Mutating a minibinder against bacteriophage HK97-gp10

A lone tryptophan sits in the last helix of HK97-gp10, a bacteriophage tail component, amid a largely hydrophobic surface bordered by a strand. That surface was the target of an 88-residue minibinder.

Target: MSGFEIDGLNEFIEKIKLVEKRAPDKITNKLNRVGGKLRTAAKANTPMLKSKGKTIVKSYKLYPVEKVGDSYQKGIANTAPHFHLVENGHRKVTPSGNEVGFVEGQFFFEKTVKEMEQPIAAELEKWLDKLYEELK

Starting binder: MSEEDKGKLIRYVKPNGVIINAKLDEELLEEAREILEYLENHPDSEKPEFKKMMELIREVLDGKFSFLRAVAIRMAAREMKELIKKEQ

This is the structural model for those sequences.
């Protein structure tokens, strides 16, 4: 004989409609911000070898936020030609094709992503909890 | 995308990038499931407003609607849960 009155339930339904209608720009802005934070951290961790390091650090691209199925997605990628050689490592070969060694990957982008995953998740979780309270 | 990457906040796009993926995980919807059960067993469960709220929650739990609707339902479920506790 308790719990909700019908009028109270309608208030929740209207809030849900309001969030769905008005929040897409807010999540887009938030994802743009956290994407920028990830790029900044990645640049800070990028090895500054001579010309290769300068190209790599300048080549972090942020992609527009997209709605994909049930989610909003923000892409970041490094477009430098030698990124994978520095990040993941490579085999040394002679001009004749003989393998003479292996250069270990530095995994600076992977480290950055791992370091930033929890702070970004916490920031998004706090923001999502506030989103509902802020929409009227 | 591997099974290990399913539902992750940050997903690698090989060889050179990542996607930050704002998607609710299973833990964020638990409270909504509790409220759905409460509404289903409510004496007024056949009234239009109850049916509408239950439909909204079911669609989110089935993955049919947007991330932002799921957030709104989760937060509404939290408020409903607090109101139910005060009445009891």
């Amino acid at each position: 004989m308790s719990g909700f009155e019908i009028d109270g339930l309608n208030e929740f339904i209207e809030k849900i409609k309001l969030v769905e209608k008005r929040a897409p720009d807010k999540i887009t802005n938030k994802l743009n911000r956290v994407g920028g934070k990830l790029r900044t951290a990645a640049k800070a961790n990028t090895p500054m070898l001579k010309s290769k390091g300068k190209t790599i650090v300048k080549s972090y691209k942020l992609y527009p936020v997209e709605k994909v199925g049930d989610s909003y997605q923000k892409g970041i990628a490094n477009t430098a030609p030698h990124f994978h050689l520095v990040e993941n490592g490579h085999r040394k070969v002679t001009p004749s094709g003989n393998e003479v060694g292996f250069v270990e990957g530095q995994f600076f982008f992977e480290k950055t992503v791992k370091e930033m995953e929890q702070p970004i998740a916490a920031e998004l979780e706090k923001w999502l909890d506030k989103l509902y309270e802020e929409l009227k | 995308m591997s099974e290990e990457d399913k539902g992750k906040l940050i997903r690698y796009v090989k060889p050179n990038g990542v996607i930050i993926n704002a998607k609710l995980d299973e833990e964020l919807l638990e409270e909504a499931r509790e409220i759905l059960e409460y509404l289903e067993n409510h004496p007024d469960s056949e009234k239009p407003e109850f049916k509408k709220m239950m439909e909204l929650i079911r669609e989110v739990l089935d993955g049919k609607f947007s991330f932002l609707r799921a957030v709104a339902i989760r937060m509404a479920a939290r408020e409903m849960k607090e109101l139910i506790k005060k009445e009891q």

All structures and effects came from comparing predicted complexes, and none was measured. Each round mutated the incumbent, the best design so far. Residues belong to the binder unless marked as the target's.

Round 1. For binding to the target, I10E+N16H+H42Q was predicted to be very harmful. No reliable complex emerged. I10 had rested against target V113 and E117, where a glutamate could be repelled, while N16 had hydrogen-bonded to the backbone of target N78. H42 had been peripheral. The blame could not be divided.

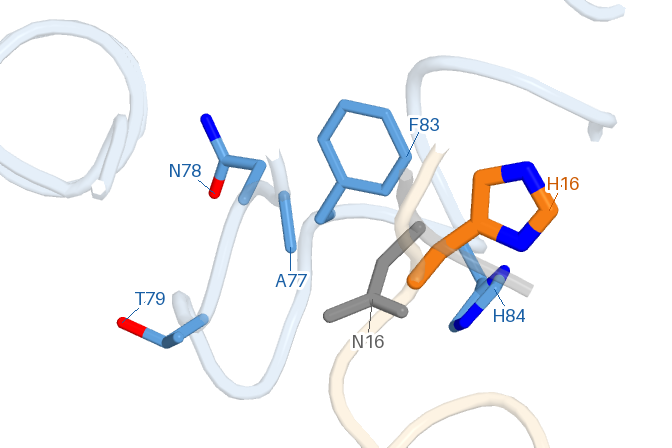
N16H near target N78 and F83, with the old side chain gray, the new one orange and target residues blue. Here and below, any dashes link polar atoms that lie close in one sampled model; the text counts only contacts that most of the models share.

Round 2. N21D was expected to leave binding as it was. On the second strand, aspartate kept asparagine's hydrogen bond to target S71 and also touched target Q73. Either small polar group apparently served, and the incumbent stayed.

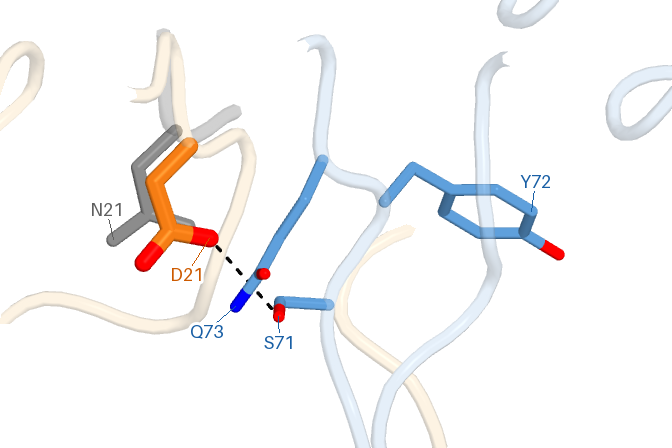
N21D beside target S71, Y72 and Q73.

Round 3. The model suggested that G63Y left affinity lower than before. Neither residue made steady contact from this loop, so any effect was probably indirect, perhaps through lost backbone flexibility. Contacts shifted elsewhere, and R74 lost its salt bridge to target D129.

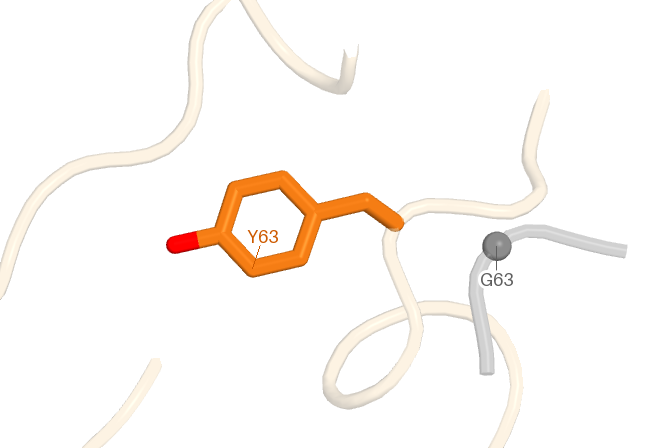
G63Y, with the old binder laid onto the new pose and no target residue close enough to draw.

Round 4. Against the target, the V18F+A72R variant performed far worse than the incumbent in the prediction. Its pose was uncertain. V18, on the second strand, had touched target F109 and V113, and A72, on the third helix, target I16 and V19. Either larger replacement might have crowded its hydrophobic patch.

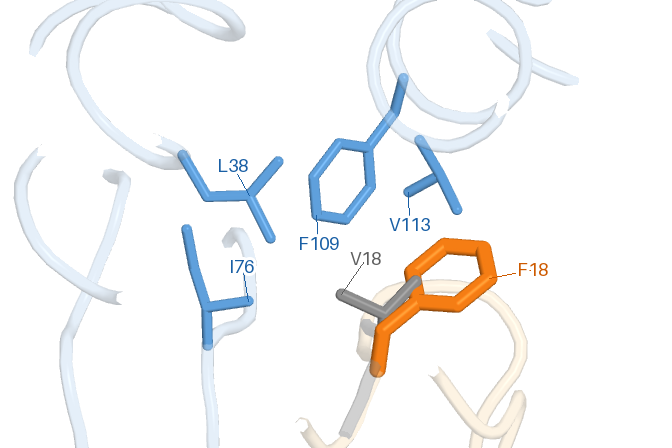
V18F among target L38, I76, F109 and V113.

Round 5. It seemed from the model that L68M+R69Y was unfavorable to binding. In the third helix, L68 had lain against target A23, P24 and Y72, and R69 had formed a salt bridge with target E20. Tyrosine cannot supply that charge, but the variant lacked a dependable pose to confirm this explanation.

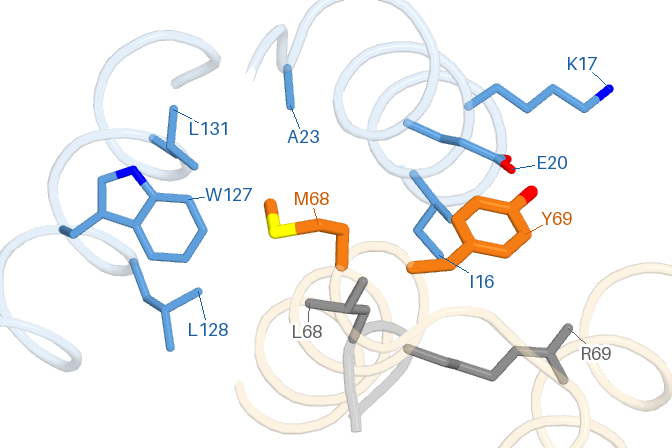
L68M+R69Y near target I16, E20, A23 and W127.

Round 6. The modeled I19F+K23G+L68M variant appeared to leave binding unaffected. F19 extended the strand contact from target Q73 to G75, while G23 gave up most of the loop's contact with target S71. M68 kept target A23 and traded P24 and Y72 for I27. The incumbent stayed, and methionine's tolerance here cast suspicion on R69Y in the previous round.

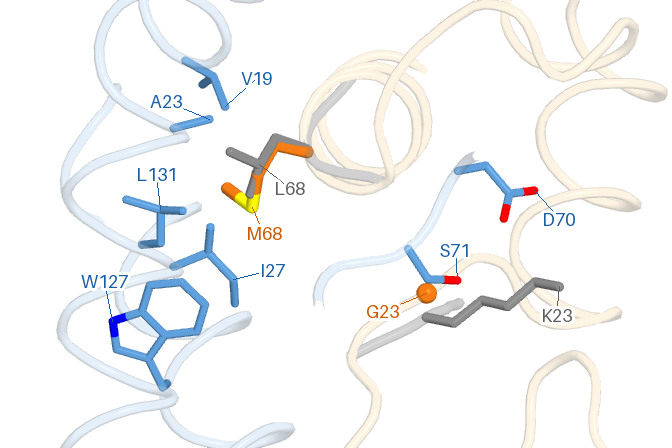
L68M+K23G near target A23, I27, D70 and S71.

Round 7. For binding, S66V+R74E was computed to be severely harmful. No trustworthy pose remained. Loop residue S66 had only grazed the target, whereas R74, on the third helix, had formed salt bridges with target E125 and D129. Reversing that charge was the likelier cause, though it was not tested alone.

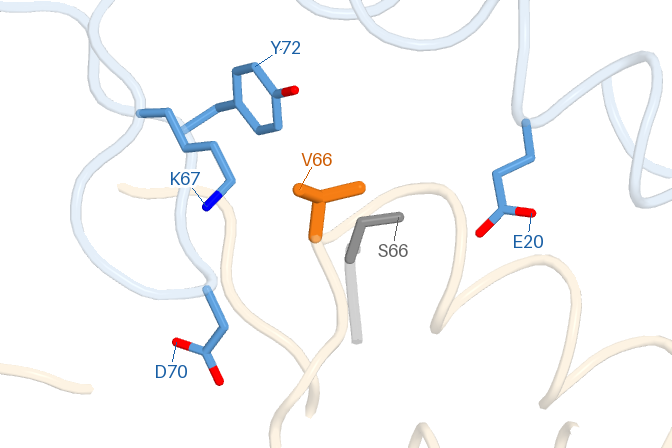
S66V near target E20, K67, D70 and Y72.

Round 8. M80F was expected to weaken binding. From the third helix, phenylalanine touched target F4, L9 and F12 just as methionine had, so those contacts did not explain the decline. The rigid ring may have fitted less comfortably, since nearby A76 lost contact with target Y132.

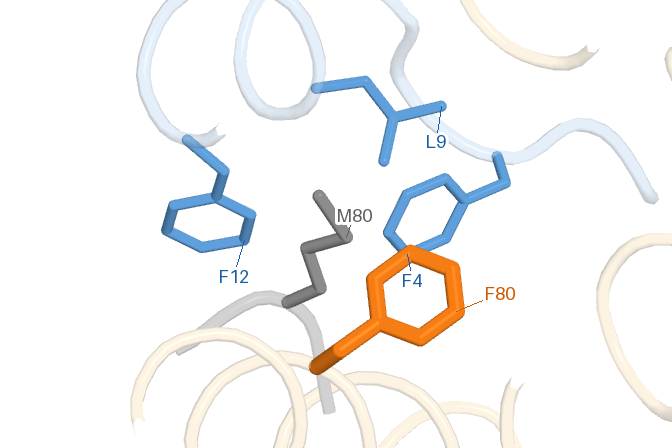
M80F against target F4, L9 and F12.

Round 9. The model suggested that A22F+A72G+I73V left affinity higher than before. At the end of the second strand, A22 had packed only against target L31. F22 also reached target I27, L124, W127 and L128 while keeping the backbone hydrogen bond to target Y72. G72 largely withdrew from target I16 and V19, and V73 still touched target I16. Filling a hydrophobic pocket plausibly drove the gain, although no mutation was isolated. All three entered the incumbent.

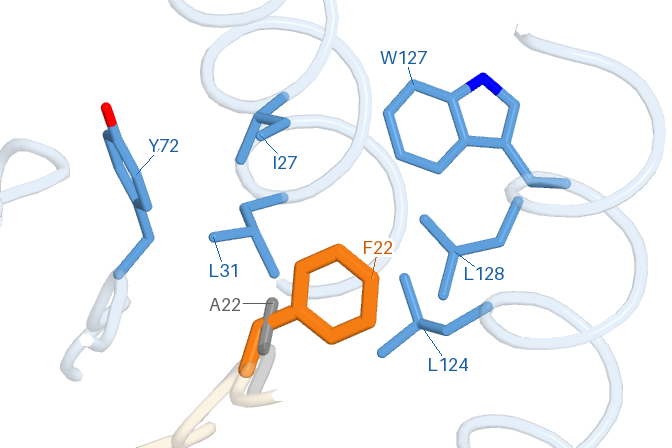
A22F among target I27, L31, L124, W127 and L128.

Round 10. Against the target, Y38I+V73T+L83Y performed far worse than the incumbent in the model. In the first helix, I38 lost tyrosine's backbone hydrogen bond to target F4 and most of its packing there. The more polar T73 scarcely reached target I16. Y83 kept contact with target F4 and added a hydrogen bond to the backbone of target E5, which apparently could not compensate.

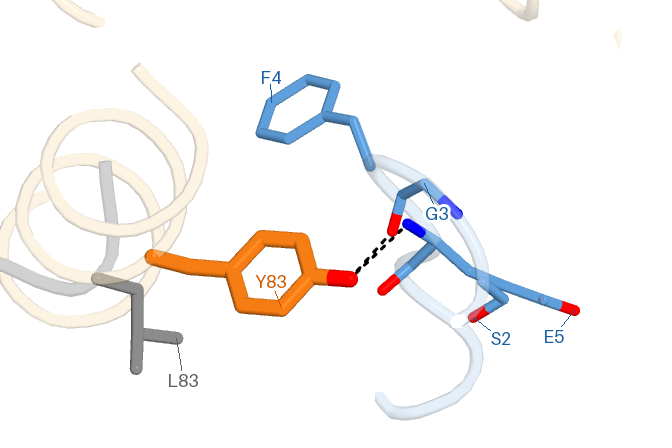
L83Y near target F4 and E5, with the old binder laid onto the new pose.

Round 11. It seemed that L68P, placed in the incumbent, was favorable to predicted binding. Proline touched target E20, P24 and Y72, as leucine had, so local contacts offered no explanation. Proline often suits a helix's first turn and may have steadied the third helix. Elsewhere L28 gained contact with target E125, while R74 lost its salt bridge to that residue. The mutation was kept.

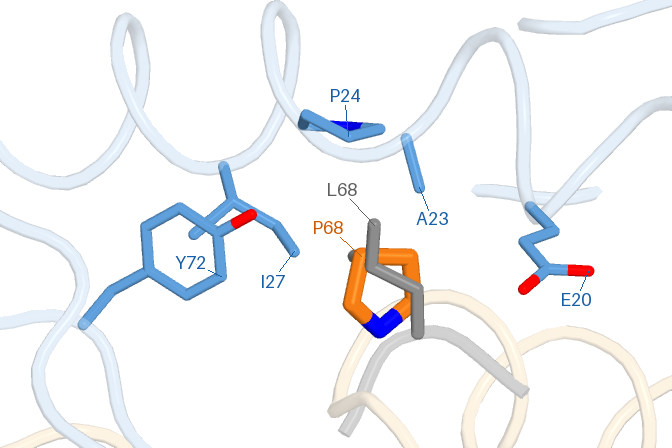
L68P beside target E20, P24 and Y72.

Round 12. V18L was modeled next and appeared to leave binding unchanged. Leucine preserved the backbone hydrogen bond to target I76 and the contact with target F109, exchanging target V113 for packing on L38 and I76. This looked like an even hydrophobic trade, and valine stayed.

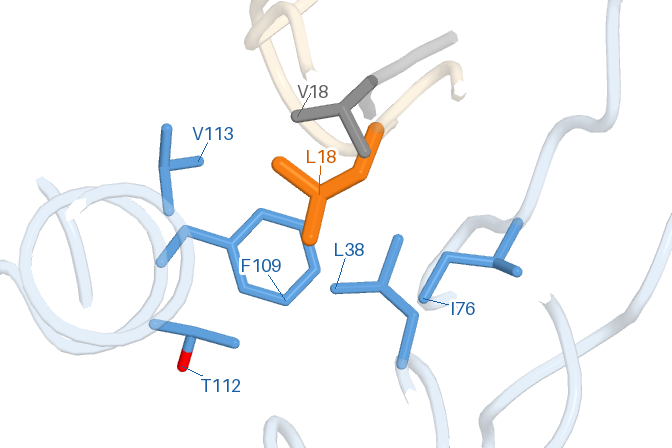
V18L among target L38, I76, F109 and V113.

Round 13. For binding to the target, G17E+F65A was predicted to be beneficial. Glycine had offered little at the start of the second strand, whereas E17 lay against target Y63 and A77 without forming a salt bridge. F65 had made no steady contact, and A65 only brushed target G69 and D70. Added packing or a better-settled loop could have helped, and both mutations joined the incumbent.

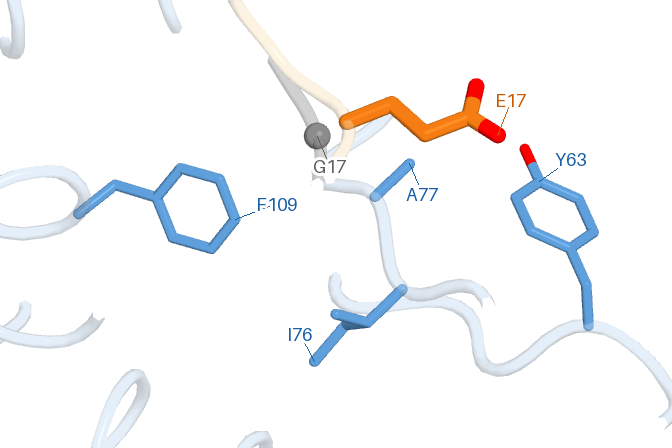
G17E near target Y63, I76, A77 and F109.

Round 14. S66N+V73K was expected to weaken binding greatly. Position 66 remained marginal, but K73 abandoned valine's contact with target I16 and merely skimmed target E20. As in round 10, a polar residue at 73 accompanied a large decline, suggesting a hydrophobic requirement, although both rounds included other mutations.

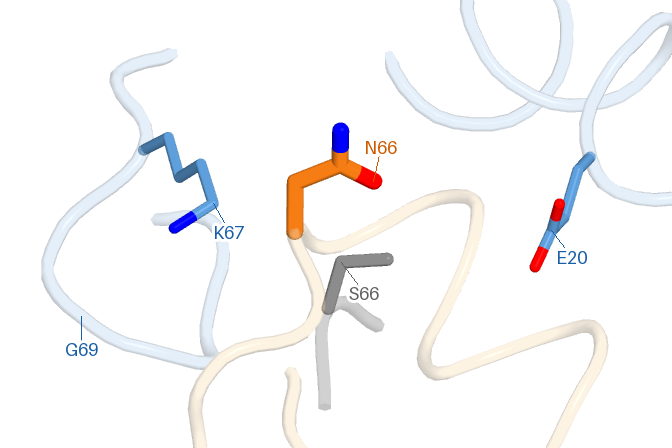
S66N near target E20, K67 and G69.

Round 15. The model suggested that I20L left affinity where it was. Leucine retained the strand's backbone hydrogen bond to target K74 and contacts with target V34 and L38, swapping target L31 for packing on K74 and I120. Either isomer apparently fitted, and isoleucine stayed.

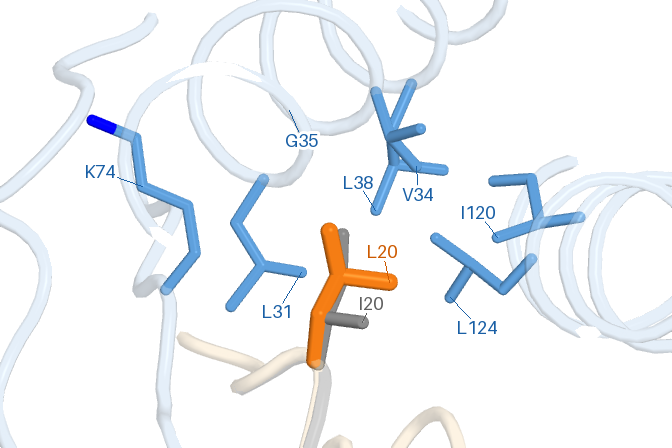
I20L among target L31, V34, L38, K74 and I120.

Round 16. Against the target, I19L+F67V performed on par with the incumbent in the prediction. L19 loosened the contact with target Q73. V67 kept target S71 and Y72 but lost target I27, which F22 and P68 picked up, perhaps compensating. Neither mutation was retained.

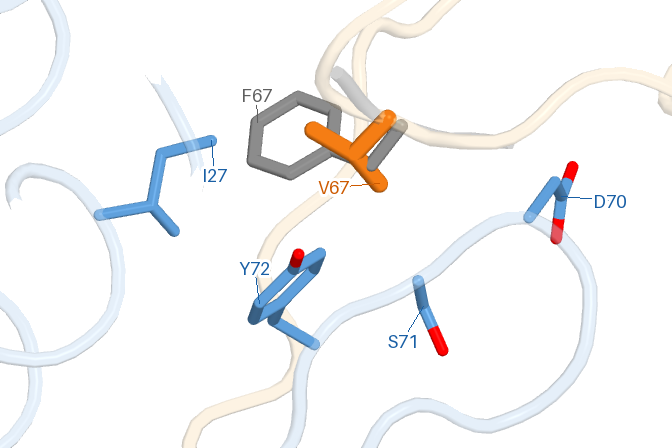
F67V near target I27, S71 and Y72.

The best design was the incumbent from round 13, carrying G17E+A22F+F65A+L68P+A72G+I73V. It was predicted to bind far better than the start, with a confidently modeled interface.

Final binder: MSEEDKGKLIRYVKPNEVIINFKLDEELLEEAREILEYLENHPDSEKPEFKKMMELIREVLDGKASFPRAVGVRMAAREMKELIKKEQ

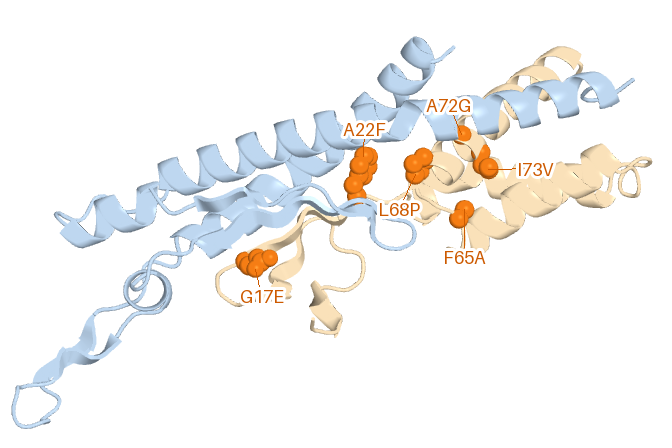
The final complex, with the target pale blue, the binder pale orange and side chains that differ from the start as orange spheres.

For this target, the predictions favored a strand pairing through binder positions 16, 18, 20 and 22 with the backbone of target N78, I76, K74 and Y72. Aliphatic side chains suited 18 and 20, and phenylalanine at 22 filled the pocket by target W127. L9 and I10 covered the helix bearing target V113 and I120, and the best design had glutamate at 17 and alanine at 65.

Along the third helix, the predictions favored proline at 68, a small residue at 72, a hydrophobic one at 73 and methionine at 80, with arginines at 69 and 74 facing target E20 and D129. Positions 19, 21, 23 and 67 seemed more forgiving. Tyrosine at 63 and phenylalanine at 80 were each disfavored alone. On the weaker evidence of combined mutations, the predictions also argued against acid at 10 or 74, bulk at 18 or 72, polarity at 73, and loss of N16, Y38 or R69.